Changing an antibody Fv against a molybdopterin synthase subunit

The target is the bacterial molybdopterin synthase sulfur carrier subunit: MLTVTIRYFAALRESRGRDHETLEVAEGTTAKALYATLFPPGPLGALPVAYAINLTYVSGDTALSDGDELAFIPPVGGG

The starting Fv, with VH and VL each numbered sequentially, is: VH: QVQLVQSGAELKKPGASVKLSCKASGYTFTEYEMSWVKQATGQGLEWIGEILVAFDVAYYNEKFKGRATLTADKSTSTAYMELRSLRSEDSAVYFCARDEDDGSLDIWGTGTTVTVSS VL: DIQMTQSPSSLSASVGDRVTITCKASDHIDNFLAWYQQKPGQAPRLLISGASTLQTGVPSRFSGSGTGKDYTLTISSLQPEDFATYYCQQNRADNFTFGGGTKVEIK

Predicted complex (target, then binder):
Amino acid sequence: MLTVTIRYFAALRESRGRDHETLEVAEGTTAKALYATLFPPGPLGALPVAYAINLTYVSGDTALSDGDELAFIPPVGGG
Amino acid sequence: QVQLVQSGAELKKPGASVKLSCKASGYTFTEYEMSWVKQATGQGLEWIGEILVAFDVAYYNEKFKGRATLTADKSTSTAYMELRSLRSEDSAVYFCARDEDDGSLDIWGTGTTVTVSS
Amino acid sequence: DIQMTQSPSSLSASVGDRVTITCKASDHIDNFLAWYQQKPGQAPRLLISGASTLQTGVPSRFSGSGTGKDYTLTISSLQPEDFATYYCQQNRADNFTFGGGTKVEIK
């Protein structure tokens, strides 16, 4: 199990009711897979979010490492 | 010592633009978001928006969308707010303020006064 | 947007009085509430975050409480340096709205 900290912004923060949380995830979990677990199919799950690990943009297919800080960055309004 | 140093007062005519600066020191600039807050004379506080400095992404109060632009320069640890198409209602003090992890604004700049008059 | 209704808009009190200021949110904000103090000609100062967490360096006579939509700032024994305007702010949802402010004047 890996320990990761997730940062939420905008509508994602509103939906989760918090601006961050620490979760344990299986080894091999990708940023995109974790997003789909936290935001199942629906308006939020369909958002074209960007992913960042430790303040650096990454592809959603990037596997997480222990101690990572993962940010889900929703699209800016109108964009 | 954490500080936010804001640029000096601005006198503008209606229809002009203004770009305000907020230089951060004493902390790692990319680890925090930066908010901008308006306070018109004799009025309360109004949140304009925030910039996610590390990601160069900004979110805005709908009231200011289309007129305000938040940017940051990581190399100088400086946040900027540009406000276009100025009106007399934009006369105010504008603060930058650092967002803590819980969304509260823990460190504030001293404010920049913008006066819009014909 | 979540509207913040702050009351009273102003009050006068004597040194030593207990002062209570309230903020009511138009929707549940789950303790995502901050209180600020602002003196004339100065920037606001964060007093309380998370509805009840006292910031470092803020005197213990300040306290915050509340849940859901209803929040309170209390000054247990008003001091001369507490003459200021106080604002609440919700940071639960976008457009992190402020209350209208409460001006506290010393009699």
């Amino acid at each position: 199990m890996l320990t990761v900290t997730i940062r939420y912004f905008a509508a994602l923060r509103e939906s989760r009711g918090r601006d961050h949380e620490t979760l344990e995830v299986a080894e091999g979990t990708t940023a995109k897979a974790l997003y789909a677990t936290l935001f199942p199919p629906g308006p939020l799950g369909a958002l074209p979010v960007a992913y960042a690990i430790n303040l650096t943009y990454v592809s959603g297919d990037t596997a997480l490492s222990d101690g990572d800080e993962l940010a889900f960055i929703p699209p800016v309004g109108g964009g | 010592q954490v500080q936010l140093v804001q640029s000096g007062a601005e006198l503008k005519k209606p229809g002009a633009s203004v770009k305000l600066s907020c230089k951060a020191s004493g902390y790692t600039f990319t680890e925090y978001e930066m908010s901008w807050v308006k306070q018109a004379t004799g009025q309360g506080l109004e949140w304009i928006g925030e910039i996610l400095v590390a990601f160069d992404v900004a979110y805005y109060n709908e009231k200011f969308k289309g007129r305000a632009t938040l940017t940051a320069d990581k190399s100088t640890s400086t946040a900027y707010m540009e406000l276009r198409s100025l009106r007399s209602e934009d006369s105010a003090v504008y603060f930058c303020a650092r967002d803590e992890d819980d969304g509260s604004l823990d460190i504030w700049g001293t404010g920049t006064t913008v006066t819009v008059s014909s | 947007d979540i509207q913040m209704t702050q009351s009273p808009s102003s009050l006068s009190a004597s040194v030593g009085d207990r002062v209570t200021i309230t903020c009511k949110a138009s929707d549940h904000i789950d303790n995502f509430l901050a209180w600020y103090q602002q003196k004339p000609g100065q920037a606001p100062r964060l007093l309380i975050s998370g509805a009840s967490t006292l910031q470092t360096g803020v005197p213990s006579r300040f306290s915050g409480s509340g849940t859901g939509k209803d929040y309170t700032l209390t000054i247990s024994s008003l001091q001369p340096e507490d003459f200021a305007t106080y604002y609440c702010q919700q940071n639960r949802a976008d457009n992190f709205t402020f209350g209208g402010g409460t001006k506290v004047e010393i009699k």

All structures and outcomes here come from computer prediction, and none has been checked by experiment.

Is the variant with VH E33F and VH A54L predicted to be a stronger binder? No, it's a far weaker one, and cannot be placed reliably on the target. In the starting design, VH E33 in CDR-H1 forms a salt bridge with the target's R7 and rests against F9, while VH A54 in CDR-H2 touches the target's L55. Phenylalanine cannot keep the charge pair, and leucine may crowd its neighbour, but either change could be responsible.

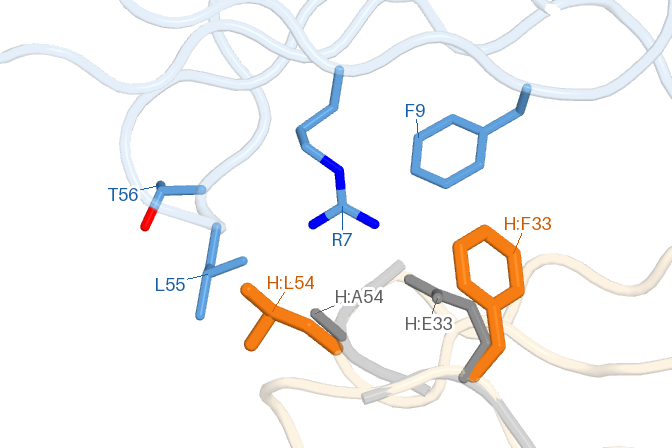
VH E33F and A54L laid onto the earlier pose near the target's R7, F9 and L55, with old side chains gray, new ones orange and target residues blue. Dashes in these pictures mark polar contacts in a single prediction; the discussion ignores those that don't recur across predictions.

Which better describes the VH F55M variant in the predictions: a stronger binder than the running best, or a weaker one? A much weaker one, with no dependable pose. VH F55 in CDR-H2 lies against the target's F9, A52, L55, Y57, A71 and I73, and its backbone hydrogen-bonds to Y57. Methionine is also hydrophobic, but its flexible chain probably fills this patch less well than a flat, rigid ring.

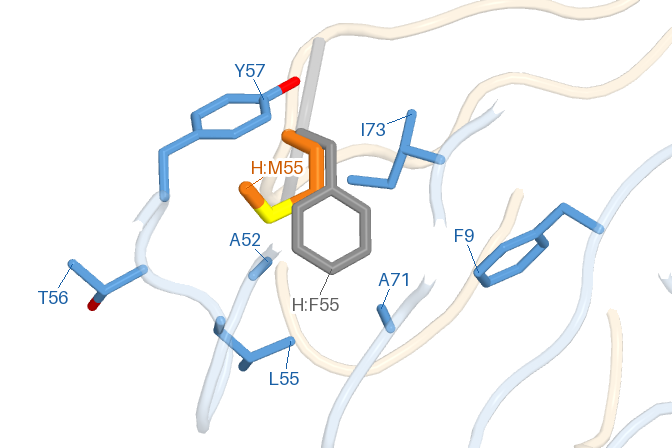
VH F55M among the target's F9, A52, L55, Y57, A71 and I73.

What happens to binding of the target when the binder carries VH L52Y and VL R92E? Binding probably deteriorates sharply, and the predicted pose becomes uncertain. VH L52 in CDR-H2 normally meets the target's F9, where tyrosine may be too large. VL R92 in CDR-L3 lies along the target's E14 and hydrogen-bonds to its backbone, so glutamate could bring two negative charges together. The two effects cannot be separated.

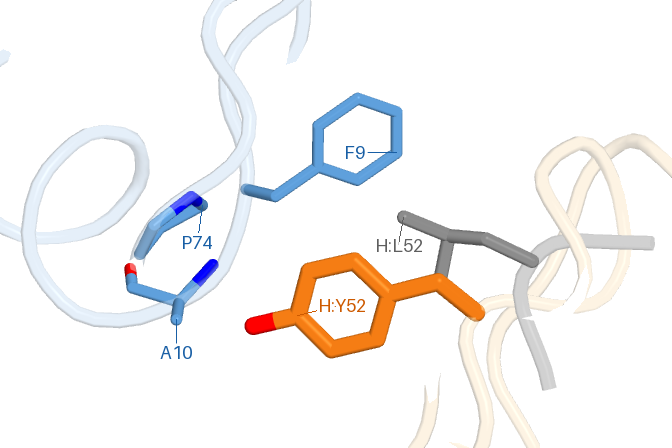
VH L52Y beside the target's F9, A10 and P74.

Is the VL F32Y variant a stronger binder in the predictions? No, it binds about as well. The phenylalanine in CDR-L1 sits against the target's loop residues G17 and R18, and tyrosine keeps the contact with R18. The ring seems to do the work, with the added hydroxyl merely tolerated. The starting design remains the running best.

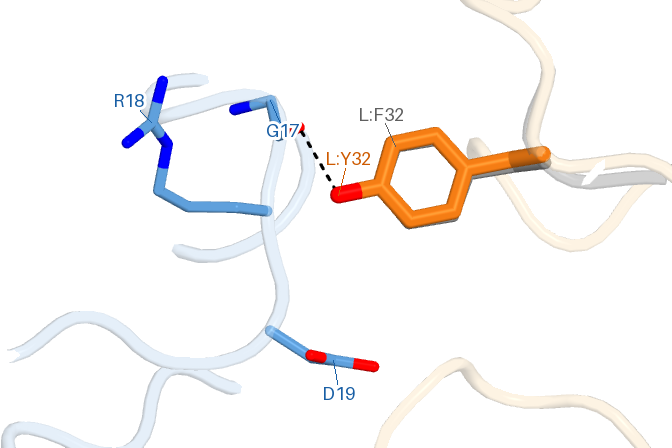
VL F32Y next to the target's G17, R18 and D19.

Is the VH Y59W variant better described as stronger or weaker than the running best? Weaker, by prediction. VH Y59 in CDR-H2 touches the target's A10, P74 and V76 and hydrogen-bonds to the backbone of P74. Tryptophan reaches the target's F9 but gives up V76 and the hydrogen bond, and VH F55 loses touch with F9 and A71. The larger ring seems to disturb the packing around it.

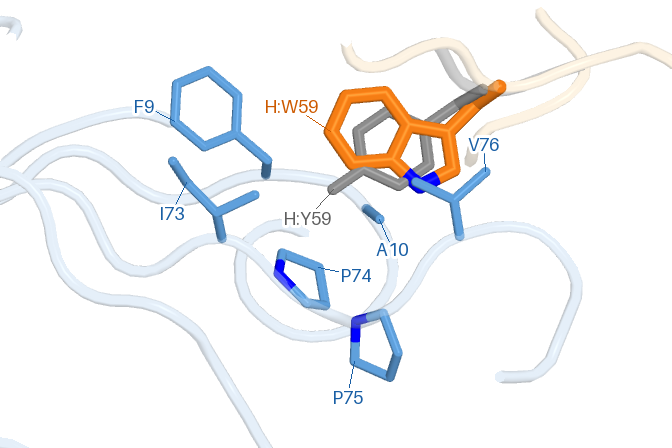
VH Y59W with the target's F9, A10, P74 and V76.

What happens to binding when the binder carries VH F55A and VL F96Y? It probably falls steeply, and no trustworthy pose emerges. Alanine strips away the ring that covers the target's hydrophobic patch around F9 and I73. Tyrosine adds a hydroxyl where VL F96, in CDR-L3, lies against the target's R13. The lost ring is the likelier cause, though this pair does not prove it.

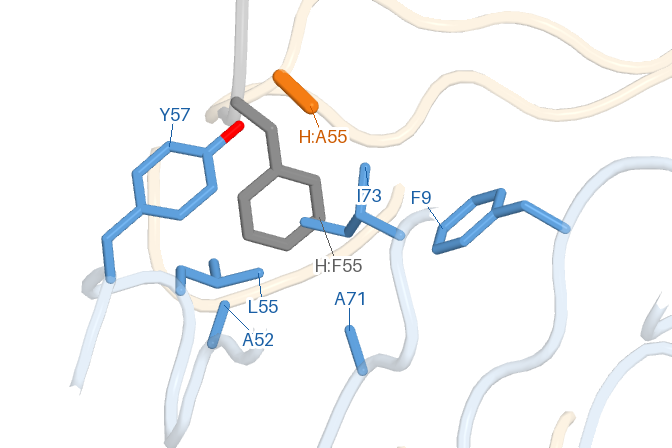
VH F55A facing the target's F9, A52, L55, Y57, A71 and I73.

Is the variant with VL R92N and VL A93R expected to be a stronger binder? No, it's a weaker one, and its placement is uncertain. Both original residues touch E14 in the target's helix, and VL R92 also hydrogen-bonds to its backbone. Asparagine may be too short to do the same, and the new arginine may be too bulky or repelled by the target's R13. Moving the positive charge along by one residue does not appear to replace the original arrangement.

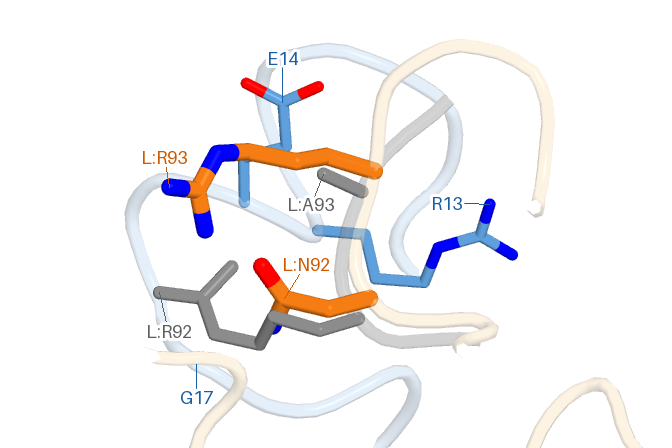
VL R92N and A93R near the target's R13, E14 and G17.

With VH E50D and VH V57W, is the predicted binder stronger or weaker than the running best? Far weaker, with no settled position on the target. Both changes are in CDR-H2, where VH E50 has no steady target contact and VH V57 rests on the target's I73. Tryptophan may overfill the valine's space, although the shorter acid could also matter.

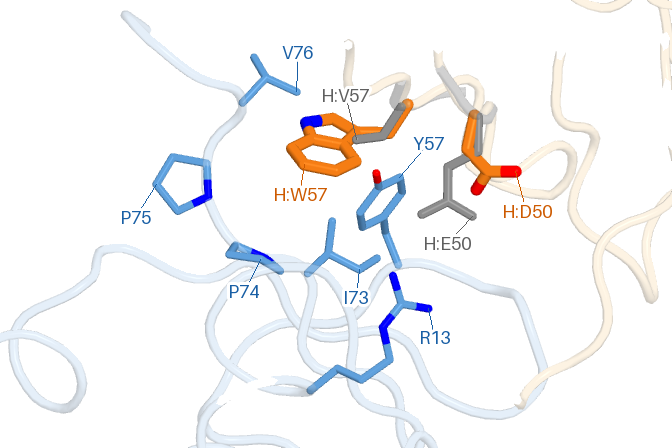
VH V57W and E50D laid onto the earlier pose, near the target's R13, Y57, I73 and V76.

What does VH Y59N do to binding of the target? Binding probably deteriorates badly, and the complex can no longer be modelled with confidence. Asparagine can form hydrogen bonds, but it likely lacks both the reach to the target's P74 backbone and the surface to cover A10 and V76. Taken with the tryptophan result, this suggests that the site suits tyrosine's particular combination of ring and hydroxyl.

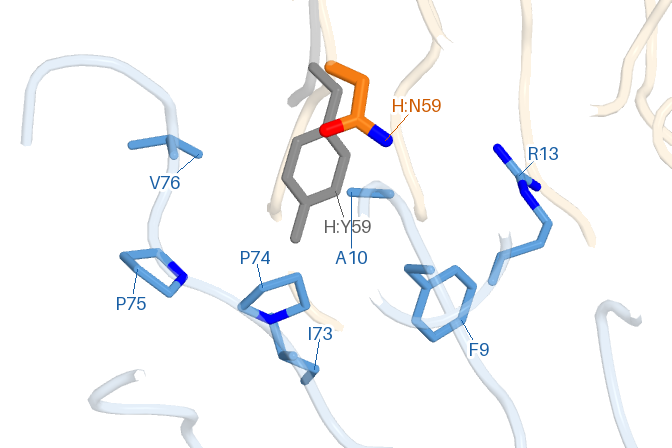
VH Y59N laid onto the earlier pose, beside the target's A10, P74 and V76.

Is the VH D101Y variant a stronger binder by prediction? No, it binds about as well. The aspartate in CDR-H3 only grazes the target's R7, D19 and H20. Tyrosine settles against R7, but the backbone hydrogen bond from VH D102 to the target's D19 disappears. Gain and loss may cancel, and the change is not kept.

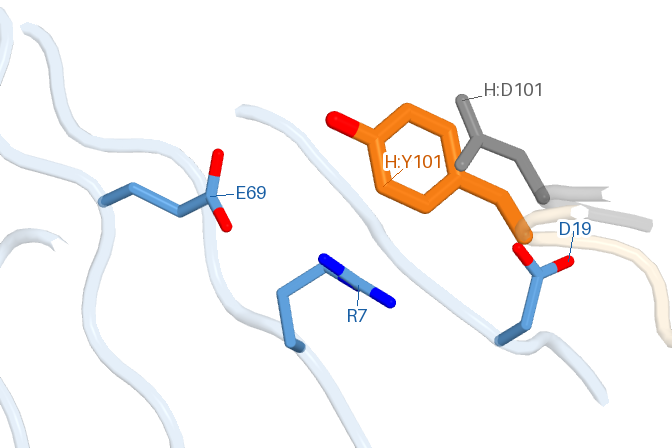
VH D101Y near the target's R7, D19 and E69.

Which better describes the VH F55Y variant: a stronger predicted binder than the running best, or a weaker one? A stronger binder. Tyrosine touches the same target residues as phenylalanine, F9, A52, L55, Y57, A71 and I73, and keeps the backbone hydrogen bond to Y57. The ring's fit appears preserved, but the contacts do not explain what the hydroxyl adds. This variant becomes the running best.

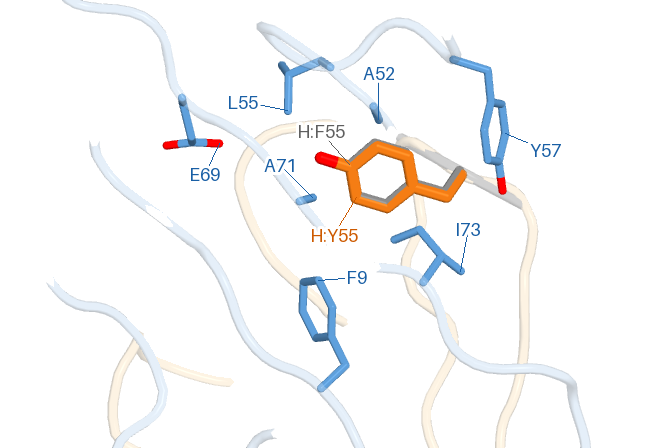
VH F55Y among the target's F9, A52, L55, Y57, E69, A71 and I73.

What happens to binding when the binder carries VH Y55W? It probably drops a long way, and no reliable pose remains. Tryptophan is still aromatic, but its fused rings may not fit between the target's F9, Y57 and I73. With methionine also faring poorly, the patch seems to select for shape as well as hydrophobicity.

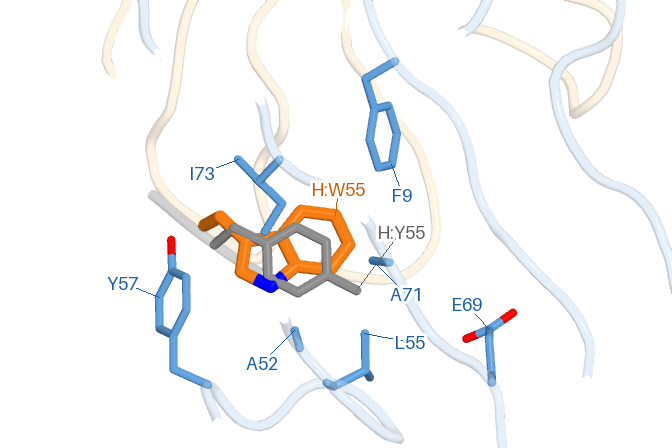
VH Y55W against the target's F9, L55, Y57 and I73.

Is the variant with VH V57L and VL F32Y predicted to bind more strongly? No, it's a much weaker binder. The tyrosine keeps contact with the target's G17 and R18 and adds hydrogen bonds to the backbone of G17 and D19. The leucine, however, only brushes the target's I73, on which valine sat firmly, and V76. VH E33 also loses the target's F9, and VH Y55 loses A71. Since VL F32Y alone was neutral earlier, suspicion falls on leucine unsettling the neighbouring contacts.

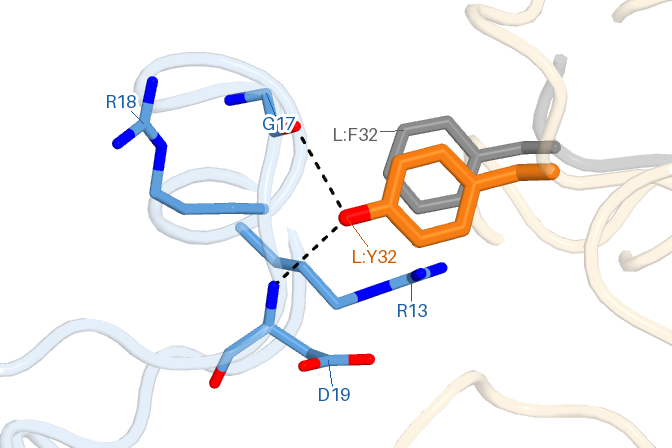
VL F32Y beside the target's R13, G17, R18 and D19.

Is the VH G103L variant modelled as stronger or weaker than the running best? Stronger. Glycine at this CDR-H3 position hardly reaches the target's R13 and D19, whereas leucine lies against R13. Arginine has a hydrocarbon stem below its charged tip, and covering it plausibly outweighs the lost packing between VL R92 and the target's E14. The change joins VH F55Y in the running best.

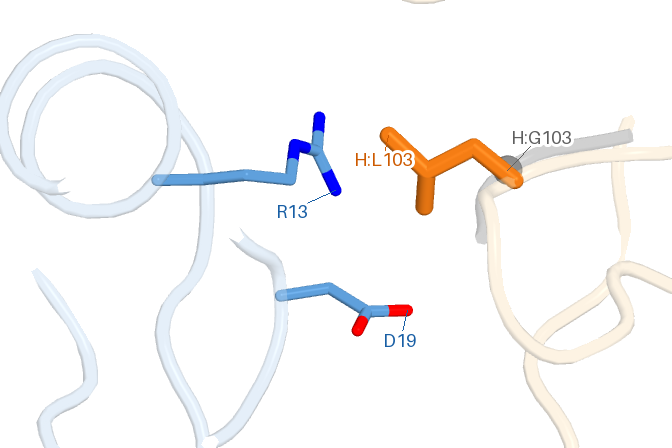
VH G103L with the target's R13 and D19.

What happens to binding of the target with VH D102G? Binding probably deteriorates. The aspartate in CDR-H3 sits close to the like-charged D19 of the target, yet its backbone hydrogen-bonds to that residue. Glycine removes the repulsion but loses the bond, and only skims the target's R13. Elsewhere, VL D94 gains contact with the target's A10 and VH A54 loses L55. A more flexible loop may be letting the binder shift.

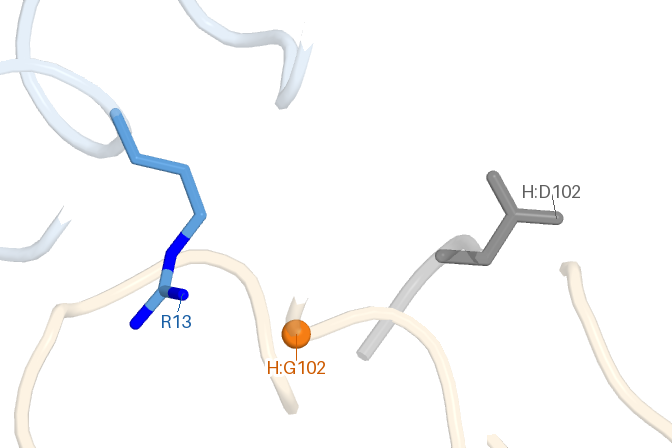
VH D102G near the target's R13, with the old binder laid onto the new pose.

Is the VH Y55A variant a stronger predicted binder? No, it's far weaker, and its pose is unresolved. A methyl group cannot span the target's surface from F9 to Y57 and I73 as tyrosine does. Made alone this time, the change supports the idea that this ring anchors the interface.

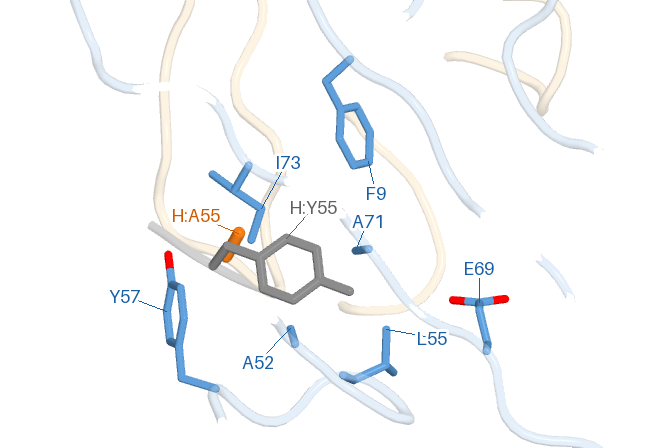
VH Y55A laid onto the earlier pose, facing the target's F9, L55, Y57 and I73.

Which better describes the VH D102E variant: stronger than the running best, or weaker? Neither; it is predicted to bind equivalently. Glutamate keeps the backbone hydrogen bond to the target's D19, and the close approach of like charges is gone. That relief brings no clear gain, suggesting that the shape of the loop matters more here than the repulsion. The aspartate stays.

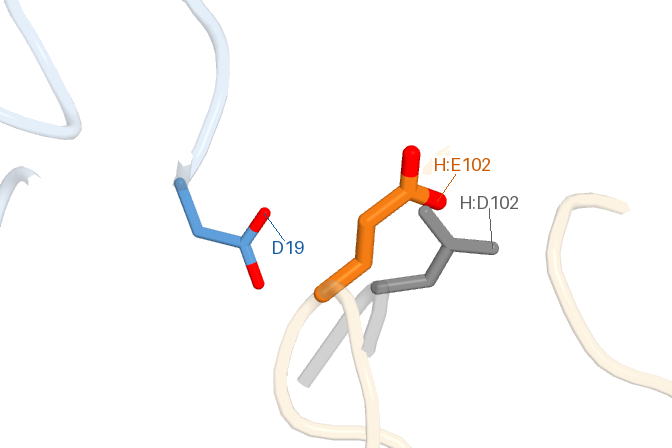
VH D102E beside the target's D19.

What happens to binding when the binder carries VH T30I and VL F32Y? Binding probably improves. Threonine in CDR-H1 scarcely meets the target's L55, while isoleucine makes a proper hydrophobic contact with it. The VL ring moves its contact from the target's G17 to R18. The earlier neutral result for VL F32Y points toward isoleucine, but that change is never tested alone, so the gain belongs to the pair. Both are kept.

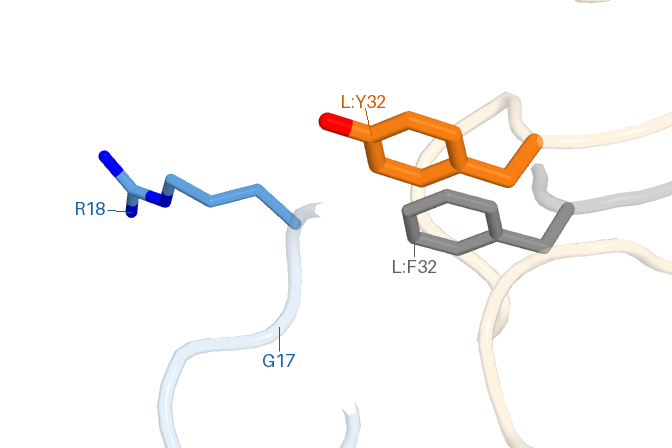
VL F32Y next to the target's G17 and R18.

The best design overall carries VH T30I, F55Y and G103L with VL F32Y. It has a confidently modelled interface and is predicted to bind far better than the start: VH: QVQLVQSGAELKKPGASVKLSCKASGYTFIEYEMSWVKQATGQGLEWIGEILVAYDVAYYNEKFKGRATLTADKSTSTAYMELRSLRSEDSAVYFCARDEDDLSLDIWGTGTTVTVSS VL: DIQMTQSPSSLSASVGDRVTITCKASDHIDNYLAWYQQKPGQAPRLLISGASTLQTGVPSRFSGSGTGKDYTLTISSLQPEDFATYYCQQNRADNFTFGGGTKVEIK

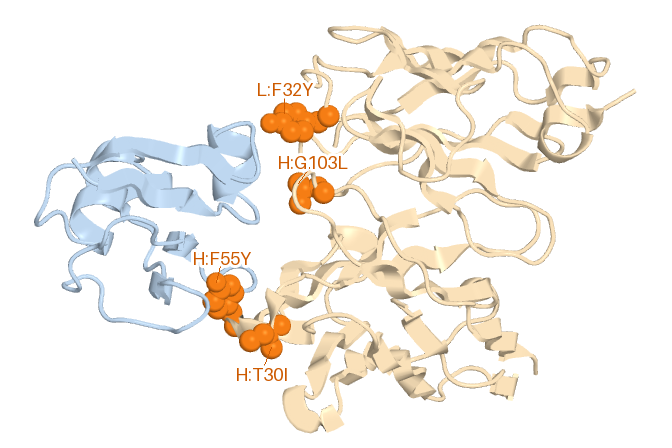
The final complex, with the target pale blue, the binder pale orange and side chains that differ from the start as orange spheres.

So what does this target want from a binder? Above all, the predictions favor a single aromatic ring at VH 55, preferably tyrosine, on the target's patch of F9, A52, L55, Y57, A71 and I73. Around it they favor tyrosine at VH 59 to reach the target's P74 backbone, and compact hydrophobic residues at VH 52, 54 and 57, although these three were only changed in pairs. Added hydrophobic contact is favored where the original residue hardly reaches: leucine at VH 103 on the target's R13 and, less certainly, isoleucine at VH 30 on its L55.

In the final model, acids answer the target's arginines, with VH E33 pairing with R7, and VH E50 and VL D94 with R13. VL F96 also covers the target's R13, VL R92 and A93 hold its E14, and a ring at VL 32 meets its R18. The predictions disfavor methionine, alanine or tryptophan at VH 55, tryptophan or asparagine at VH 59, and glycine at VH 102. They also give reason for caution about enlarging VH V57 or giving up the charges of VH E33 and VL R92.